Biochemist: The site on the TrpR-like protein YerC/YecD, from the Terrabacteria group, mixes tyrosine rings and small side chains with positive charges. How does a binder cover the greasy parts while satisfying the polar ones?

The target sequence is: MPYRSKFATKDIEKLFETIIQLDTVGECYRFFEDVCTINEVQDMAQRLKVAHMLQEKHSYQDIVNETKASTATISRVAKSLTYGAEGYHLVFKKMEKLKK

The starting minibinder, 84 residues long, is: SSLEKKIEEVFQELYNAFEKYEVPEKTQKEYEKQFRDMINFFIKLVKGEKDVSKDVREKMLKELFDAAVDIYVEEIKEAKAAAQ

Co-folded model of the target and the binder:
């Protein structure tokens, strides 16, 4: 079943339609640098790394040392992994397919 | 123990929010289950810590529990505001 967000809008769907047209890391850097602050991009990257390390059963201290994430960030990411939209699980599954 | 007192404290904070924001009973049961699962998740996460004392582990857990209950209280507040 396709995922349907409770918060979908025409503008948000247009944003995601645009994002999925990005083909390279370089294109992503260009787009997100124009749309986001550097802190916003860094926060997203941090959350992704926290989620990955939690899923791979890294220790709490290792996660803090590697990511510098706050306890608030770690708790929020843990909640999203457990009771979220499964977005992290989706991406990690796709990333496993890209490993060679 | 000090950790047991903390767990009681954060659950009381959650229950206080249920009362303050008039959370429906069905939703209270859902949040309580989620929060209990989060508590257990963090205990397992920190239990794997190597080369740290019991006191350090308890401090880590207390910080995580505080962050967790704050997340749920904020969600409860937002839900009440949206219903008005």
């Amino acid at each position: 079943m396709p995922y349907r967000s409770k918060f979908a809008t025409k503008d948000i769907e247009k944003l995601f339609e645009t994002i999925i047209q990005l083909d390279t890391v370089g294109e992503c850097y260009r787009f997100f640098e124009d749309v986001c602050t550097i802190n916003e991009v860094q926060d997203m990257a941090q959350r992704l790394k926290v989620a990955h390390m939690l899923q791979e059963k890294h220790s709490y201290q290792d996660i803090v040392n590697e990511t510098k994430a706050s306890t608030a960030t770690i708790s929020r990411v843990a909640k999203s992994l457990t009771y979220g939209a499964e977005g992290y699980h989706l991406v990690f599954k796709k990333m496993e397919k890209l490993k060679k | 123990s000090s950790l047991e007192k903390k767990i009681e404290e954060v659950f009381q904070e959650l229950y206080n929010a249920f009362e303050k924001y008039e959370v429906p009973e069905k939703t209270q049961k859902e949040y309580e289950k989620q929060f209990r699962d989060m508590i257990n998740f963090f205990i397992k996460l920190v239990k794997g810590e190597k080369d740290v004392s019991k006191d350090v582990r308890e401090k880590m857990l207390k910080e995580l529990f505080d962050a967790a209950v704050d997340i749920y209280v904020e969600e409860i507040k937002e839900a009440k505001a949206a219903a008005q």

Structural biologist: It uses its second and third helices and the loop between them. All the structures and outcomes here are computed predictions, with nothing measured at the bench. Each step mutates the working design, meaning the best binder so far.

Biochemist: Take glutamate in place of Met38, which lies against the target's Ala78 and Lys79, with leucine in place of Glu49, which hydrogen-bonds to the target backbone at Tyr60 and Gln61. Does this retain, exceed or fall short of the starting binding?

Structural biologist: It is predicted to fall far short, and no reliable binding arrangement emerges. Burying a charge or losing the hydrogen bonds could be responsible.

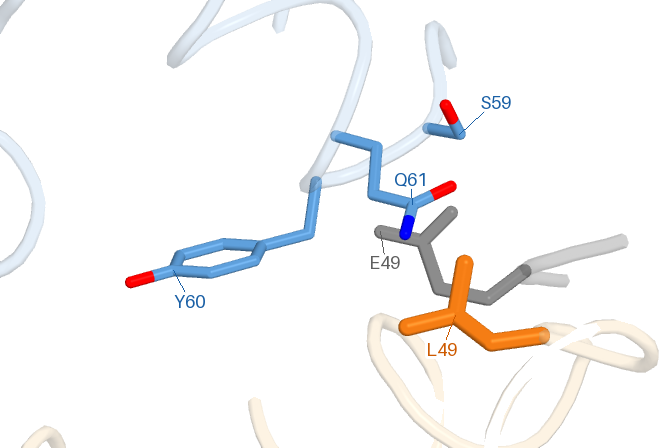
Leucine (orange) in place of Glu49 (gray), with target Ser59, Tyr60 and Gln61 (blue). Throughout, dashed lines are the polar contacts of just the one model drawn; the text follows the consensus of the predictions, so the two can differ.

Biochemist: Is lysine in place of Gly48, which has no stable target contact, expected to increase affinity?

Structural biologist: No real change is expected. The lysine meets the target's Lys57 and Ser59 and bonds to the Lys57 backbone, but ordering a flexible side chain may offset that. The starting design stays.

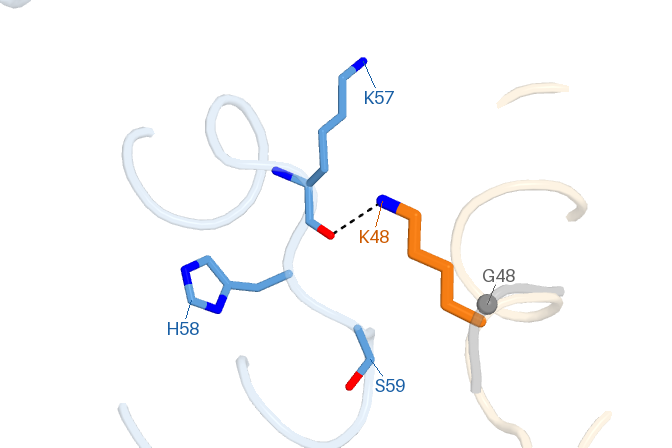
Lysine in place of Gly48, with target Lys57, His58 and Ser59.

Biochemist: Does leucine in place of Ala68, which only grazes the target's Ser75, make the binder stick better?

Structural biologist: Yes, predicted binding improves, and this becomes the working design. Leu68 has a backbone hydrogen bond with that serine, and the binder's Met38 now reaches the target's Thr82 and Tyr83. The added bulk may settle neighbouring side chains against the target.

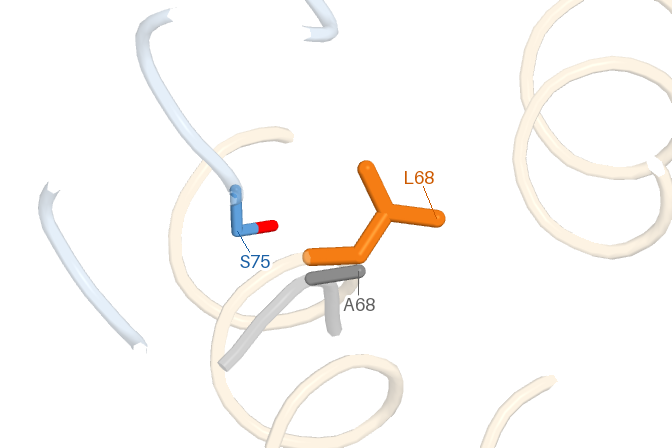
Leucine in place of Ala68, with target Ser75.

Biochemist: Before I order leucine in place of Ala67, which rests on the target's Thr71, does it hurt binding?

Structural biologist: Yes, predicted binding suffers badly, so alanine stays. Leucine touches both Thr71 and Ala72 of the target, and those contacts don't explain the loss.

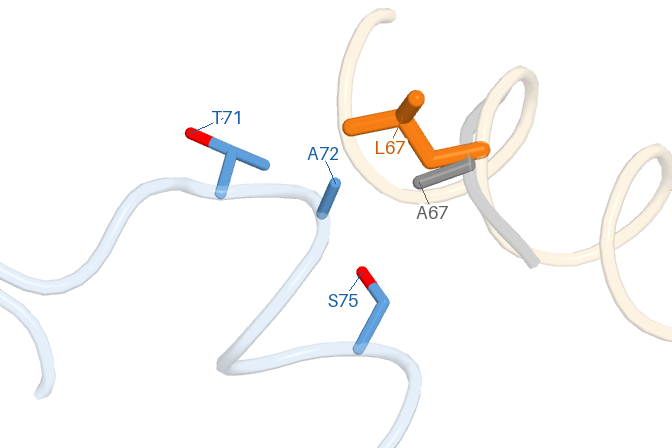
Leucine in place of Ala67, with target Thr71, Ala72 and Ser75.

Biochemist: Consider glutamate in place of Gln34 and leucine in place of Tyr72. The originals touch the target's Tyr83 and Lys79, respectively. Does the pair match, exceed or fall short of the working design?

Structural biologist: It falls short in the prediction and is dropped. Both contacts persist, and Glu34 adds a salt bridge to the target's Lys79. Losing the broad ring beside that lysine may be the cost, though neither mutation is isolated.

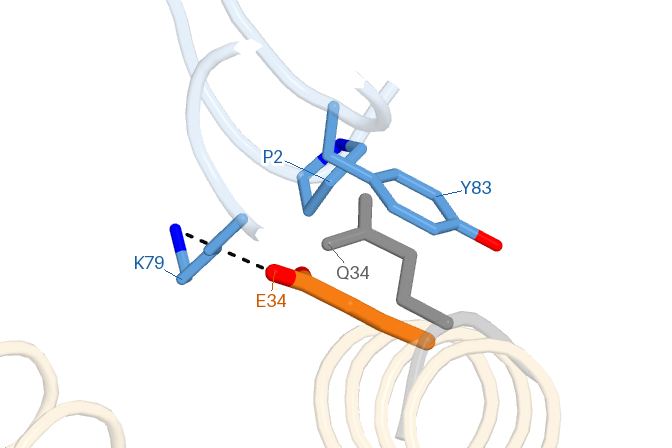
Glutamate in place of Gln34, with target Pro2, Lys79 and Tyr83.

Biochemist: Should leucine in place of Ile71, which sits against the target's Ser75, Arg76 and Lys79, raise affinity?

Structural biologist: No, it is expected to stay about level, so isoleucine remains. The isomer reaches the same residues and probably fills the space similarly, although the binder's Leu64 loses touch with the target's Thr71.

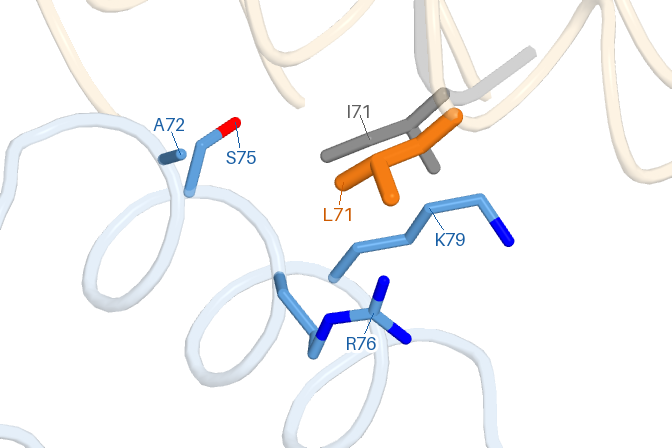
Leucine in place of Ile71, with target Ser75, Arg76 and Lys79.

Biochemist: The binder's Lys33 brushes the target's Tyr83, and its Glu49 bonds to the target's Gln61 backbone. Does it stick better with glutamate in place of Lys33 and valine in place of Glu49?

Structural biologist: No, modelled binding stays roughly where it is, and neither is kept. Glu33 makes no lasting contact, while Val49 leans on the target's Tyr60 and Gln61, perhaps making up for the lost hydrogen bond.

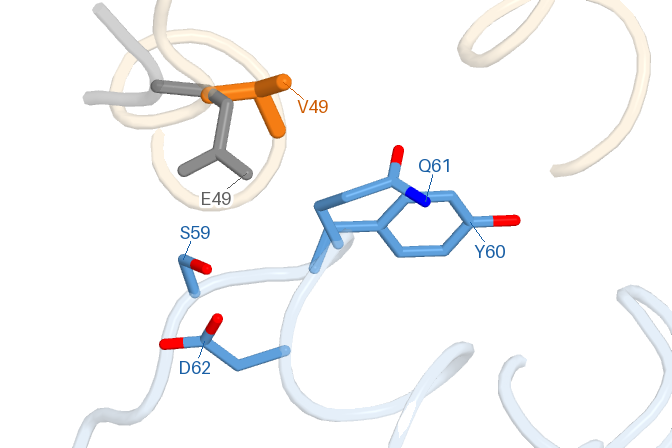
Valine in place of Glu49, with target Tyr60 and Gln61.

Biochemist: Would I harm binding by ordering glutamate in place of Tyr72, which lies along the target's Lys79?

Structural biologist: Yes, binding is predicted to suffer, so tyrosine stays. Glutamate forms a salt bridge with that lysine, but the binder's Ile71 loses contact with it. As leucine here also figures in a loss, I infer that the ring suits the lysine's hydrocarbon stem. An exposed salt bridge must compete with water and may repay little.

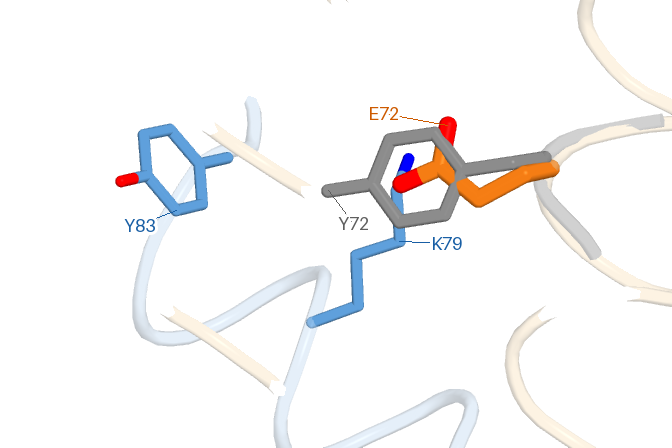
Glutamate in place of Tyr72, with target Lys79 and Tyr83.

Biochemist: With tryptophan in place of Ala67, next to the target's Thr71, is the working design's binding retained, exceeded or reduced?

Structural biologist: Retained, by prediction, and alanine is kept. Tryptophan touches the target's Thr71 and Ala72, as leucine does, so size alone cannot explain leucine's penalty here. A flat ring may fit where a branched chain cannot.

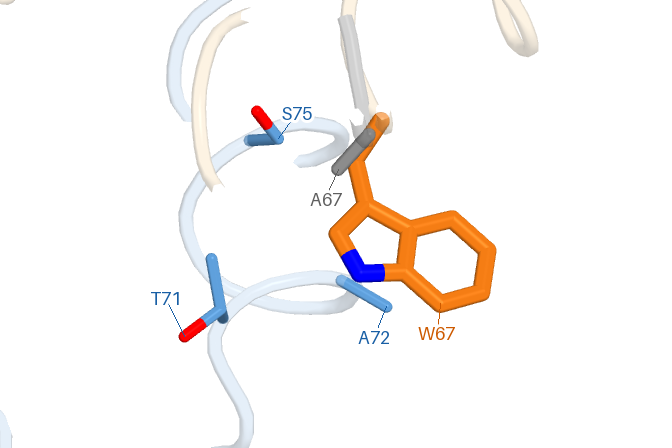
Tryptophan in place of Ala67, with target Thr71, Ala72 and Ser75.

Biochemist: Is higher affinity expected from tyrosine in place of Ile71, which spans the target's Ser75, Arg76 and Lys79?

Structural biologist: No, a decrease is expected, and the mutation is set aside. Tyrosine keeps the arginine and lysine contacts but loses the serine, suggesting that a compact aliphatic group fits this spot better.

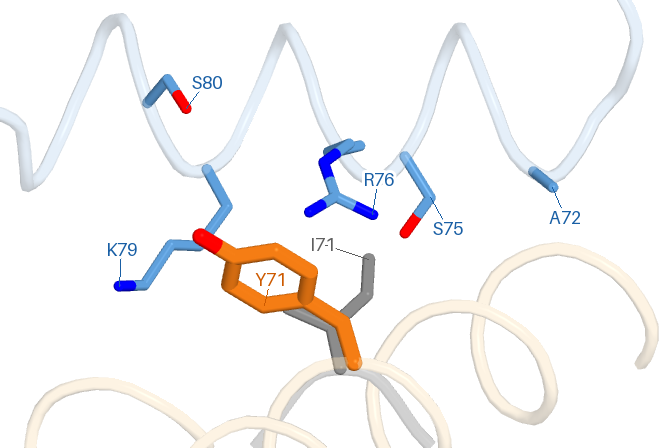
Tyrosine in place of Ile71, with target Ser75, Arg76 and Lys79.

Biochemist: What is your view of tryptophan in place of Gln34, which touches the target's Tyr83? Does the binder hold more tightly?

Structural biologist: No, predicted binding is far worse, so glutamine stays. Tryptophan still meets the tyrosine, and the contacts offer no clear cause. This position may prefer a slimmer, polar side chain.

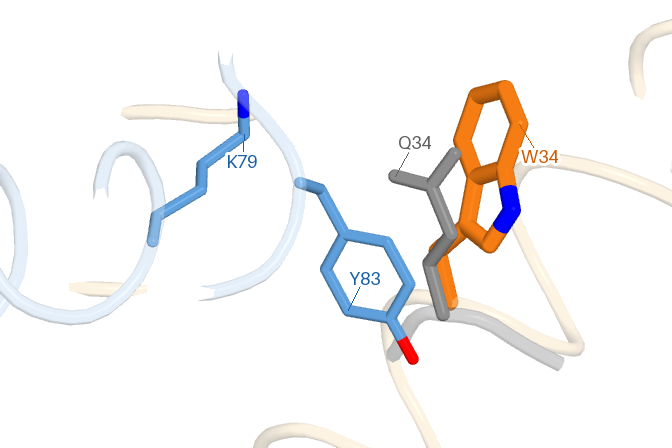
Tryptophan in place of Gln34, with target Lys79 and Tyr83.

Biochemist: Before arginine in place of Tyr15 goes on the order sheet, does it hurt? That tyrosine has no consistent target contact.

Structural biologist: No, it is computed to be essentially neutral, and it isn't adopted. Arginine finds no steady partner either, presumably because the first helix lies outside the interface.

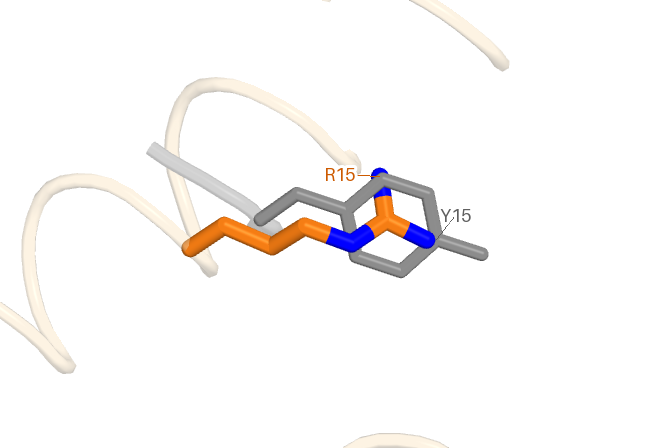
Arginine in place of Tyr15, with no target residue near enough to draw.

Biochemist: Now take leucine in place of Gln34, beside the target's Tyr83, and asparagine in place of Glu49, which bonds to the target's Gln61 backbone. Does that equal, beat or trail the working design?

Structural biologist: It is predicted to trail far behind and is discarded. Leu34 still touches the tyrosine, but Asn49 hardly reaches the glutamine. Lost polarity at the first position or the lost bond at the second could each contribute.

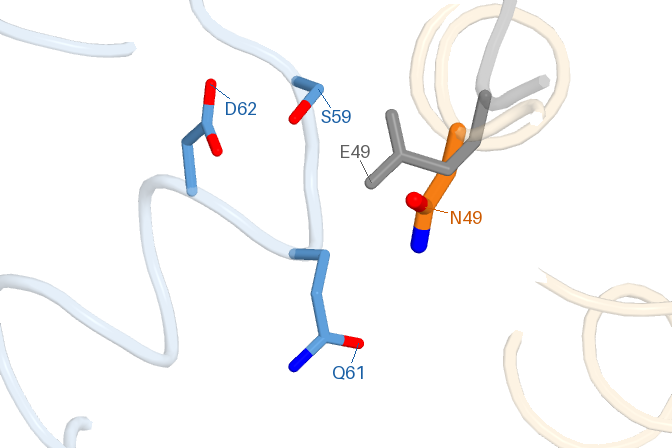
Asparagine in place of Glu49, with target Ser59, Gln61 and Asp62.

Biochemist: Is aspartate in place of Glu49, with that same bond to the target's Gln61 at stake, expected to increase affinity?

Structural biologist: Yes, an increase is expected, and it joins the working design. Asp49 keeps the backbone bond, adds a hydrogen bond to the target's Ser59, and nestles against its Tyr60 and Gln61. The shorter chain probably positions the carboxylate well while giving up less freedom.

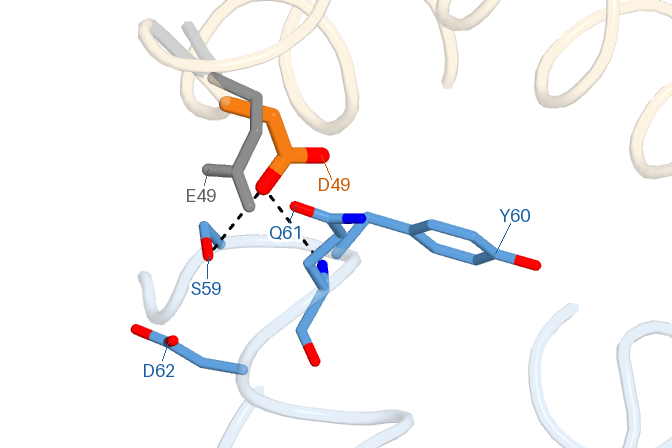
Aspartate in place of Glu49, with target Ser59, Tyr60 and Gln61.

Biochemist: The binder's Met38 covers target Ala78, Lys79, Thr82 and Tyr83, and its Phe42 covers target Ser75 and Ala78. Does it stick better with tyrosine in place of Met38 and serine in place of Phe42?

Structural biologist: No, modelled binding is much worse, so both originals stay. Tyr38 keeps methionine's partners and bonds to the target's Lys79 backbone, but Ser42 has no stable contact. A hole left by the phenyl ring is a plausible cause, though the tyrosine may share the blame.

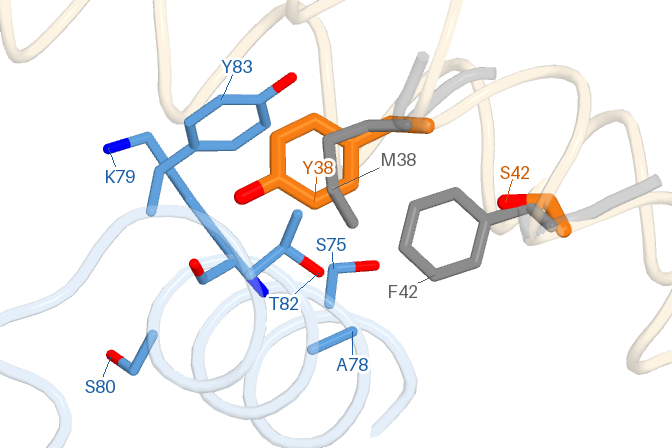
Tyrosine in place of Met38 and serine in place of Phe42, with target Ser75, Ala78, Lys79, Thr82 and Tyr83.

Biochemist: Is there harm in ordering glutamate in place of Gln34 with lysine in place of Gly48? The glutamine rests on the target's Tyr83, and the glycine now skims its Ser59.

Structural biologist: No, the pair is predicted to help, and both are carried forward. Glu34 stays on the tyrosine, while Lys48 lies against the target's Lys57 and Ser59 and bonds to the Lys57 backbone. The binder's Leu45 also reaches that serine, and its Asp49 gains a bond to the target's Tyr60 backbone. Since Lys48 alone is neutral in the starting design, it may cooperate with Asp49, or Glu34 may suit the nearby positive charge. The credit can't be divided.

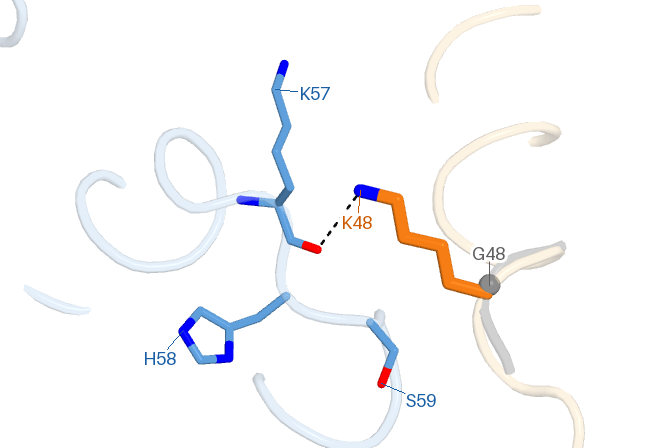
Lysine in place of Gly48, with target Lys57, His58 and Ser59.

Biochemist: Which design comes out best overall?

Structural biologist: That one, combining Glu34, Lys48, Asp49 and Leu68. It is predicted to bind far better than the starting design, with a confidently modelled interface.

Its sequence is: SSLEKKIEEVFQELYNAFEKYEVPEKTQKEYEKEFRDMINFFIKLVKKDKDVSKDVREKMLKELFDALVDIYVEEIKEAKAAAQ

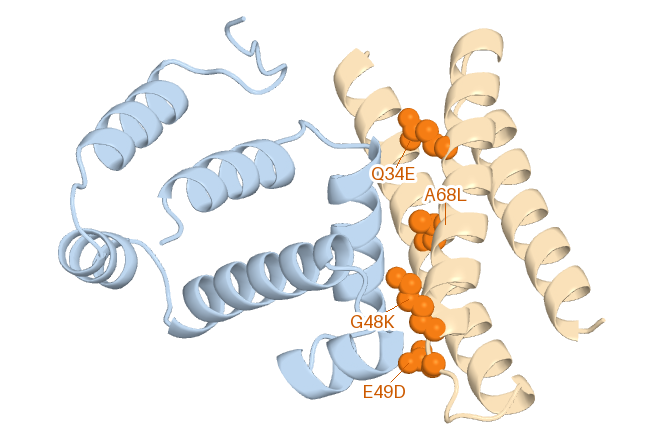
The final complex, with the target pale blue, the binder pale orange and the side chains that differ from the start as orange spheres.

Biochemist: So what does this target want from a binder?

Structural biologist: The predictions favor a hydrophobic centre with polar anchors at its edges. The binder's Met38, Phe41 and Phe42 surround the target's Ala78, while its Leu45, Val46, Met60 and Leu64 gather on the target's Tyr60. Leucine is favored at binder position 68, isoleucine or leucine at 71, and tyrosine at 72.

At one edge, they favor the binder's short Asp49 bonding to the target's Ser59 and nearby backbone, with binder Lys48 alongside. At the other, they favor glutamine or glutamate at binder position 34. There the binder's Asp37 hydrogen-bonds to target Tyr83 and its Glu75 pairs with target Lys79, though no step tests either.

The predictions argue against tryptophan at binder position 34, leucine at 67, tyrosine at 71 and glutamate at 72. Less certainly, because the mutations come paired, they discourage a charged or small polar side chain in the centre. An added salt bridge or hydrogen bond does not by itself ensure better predicted binding, especially when existing packing is given up along the way.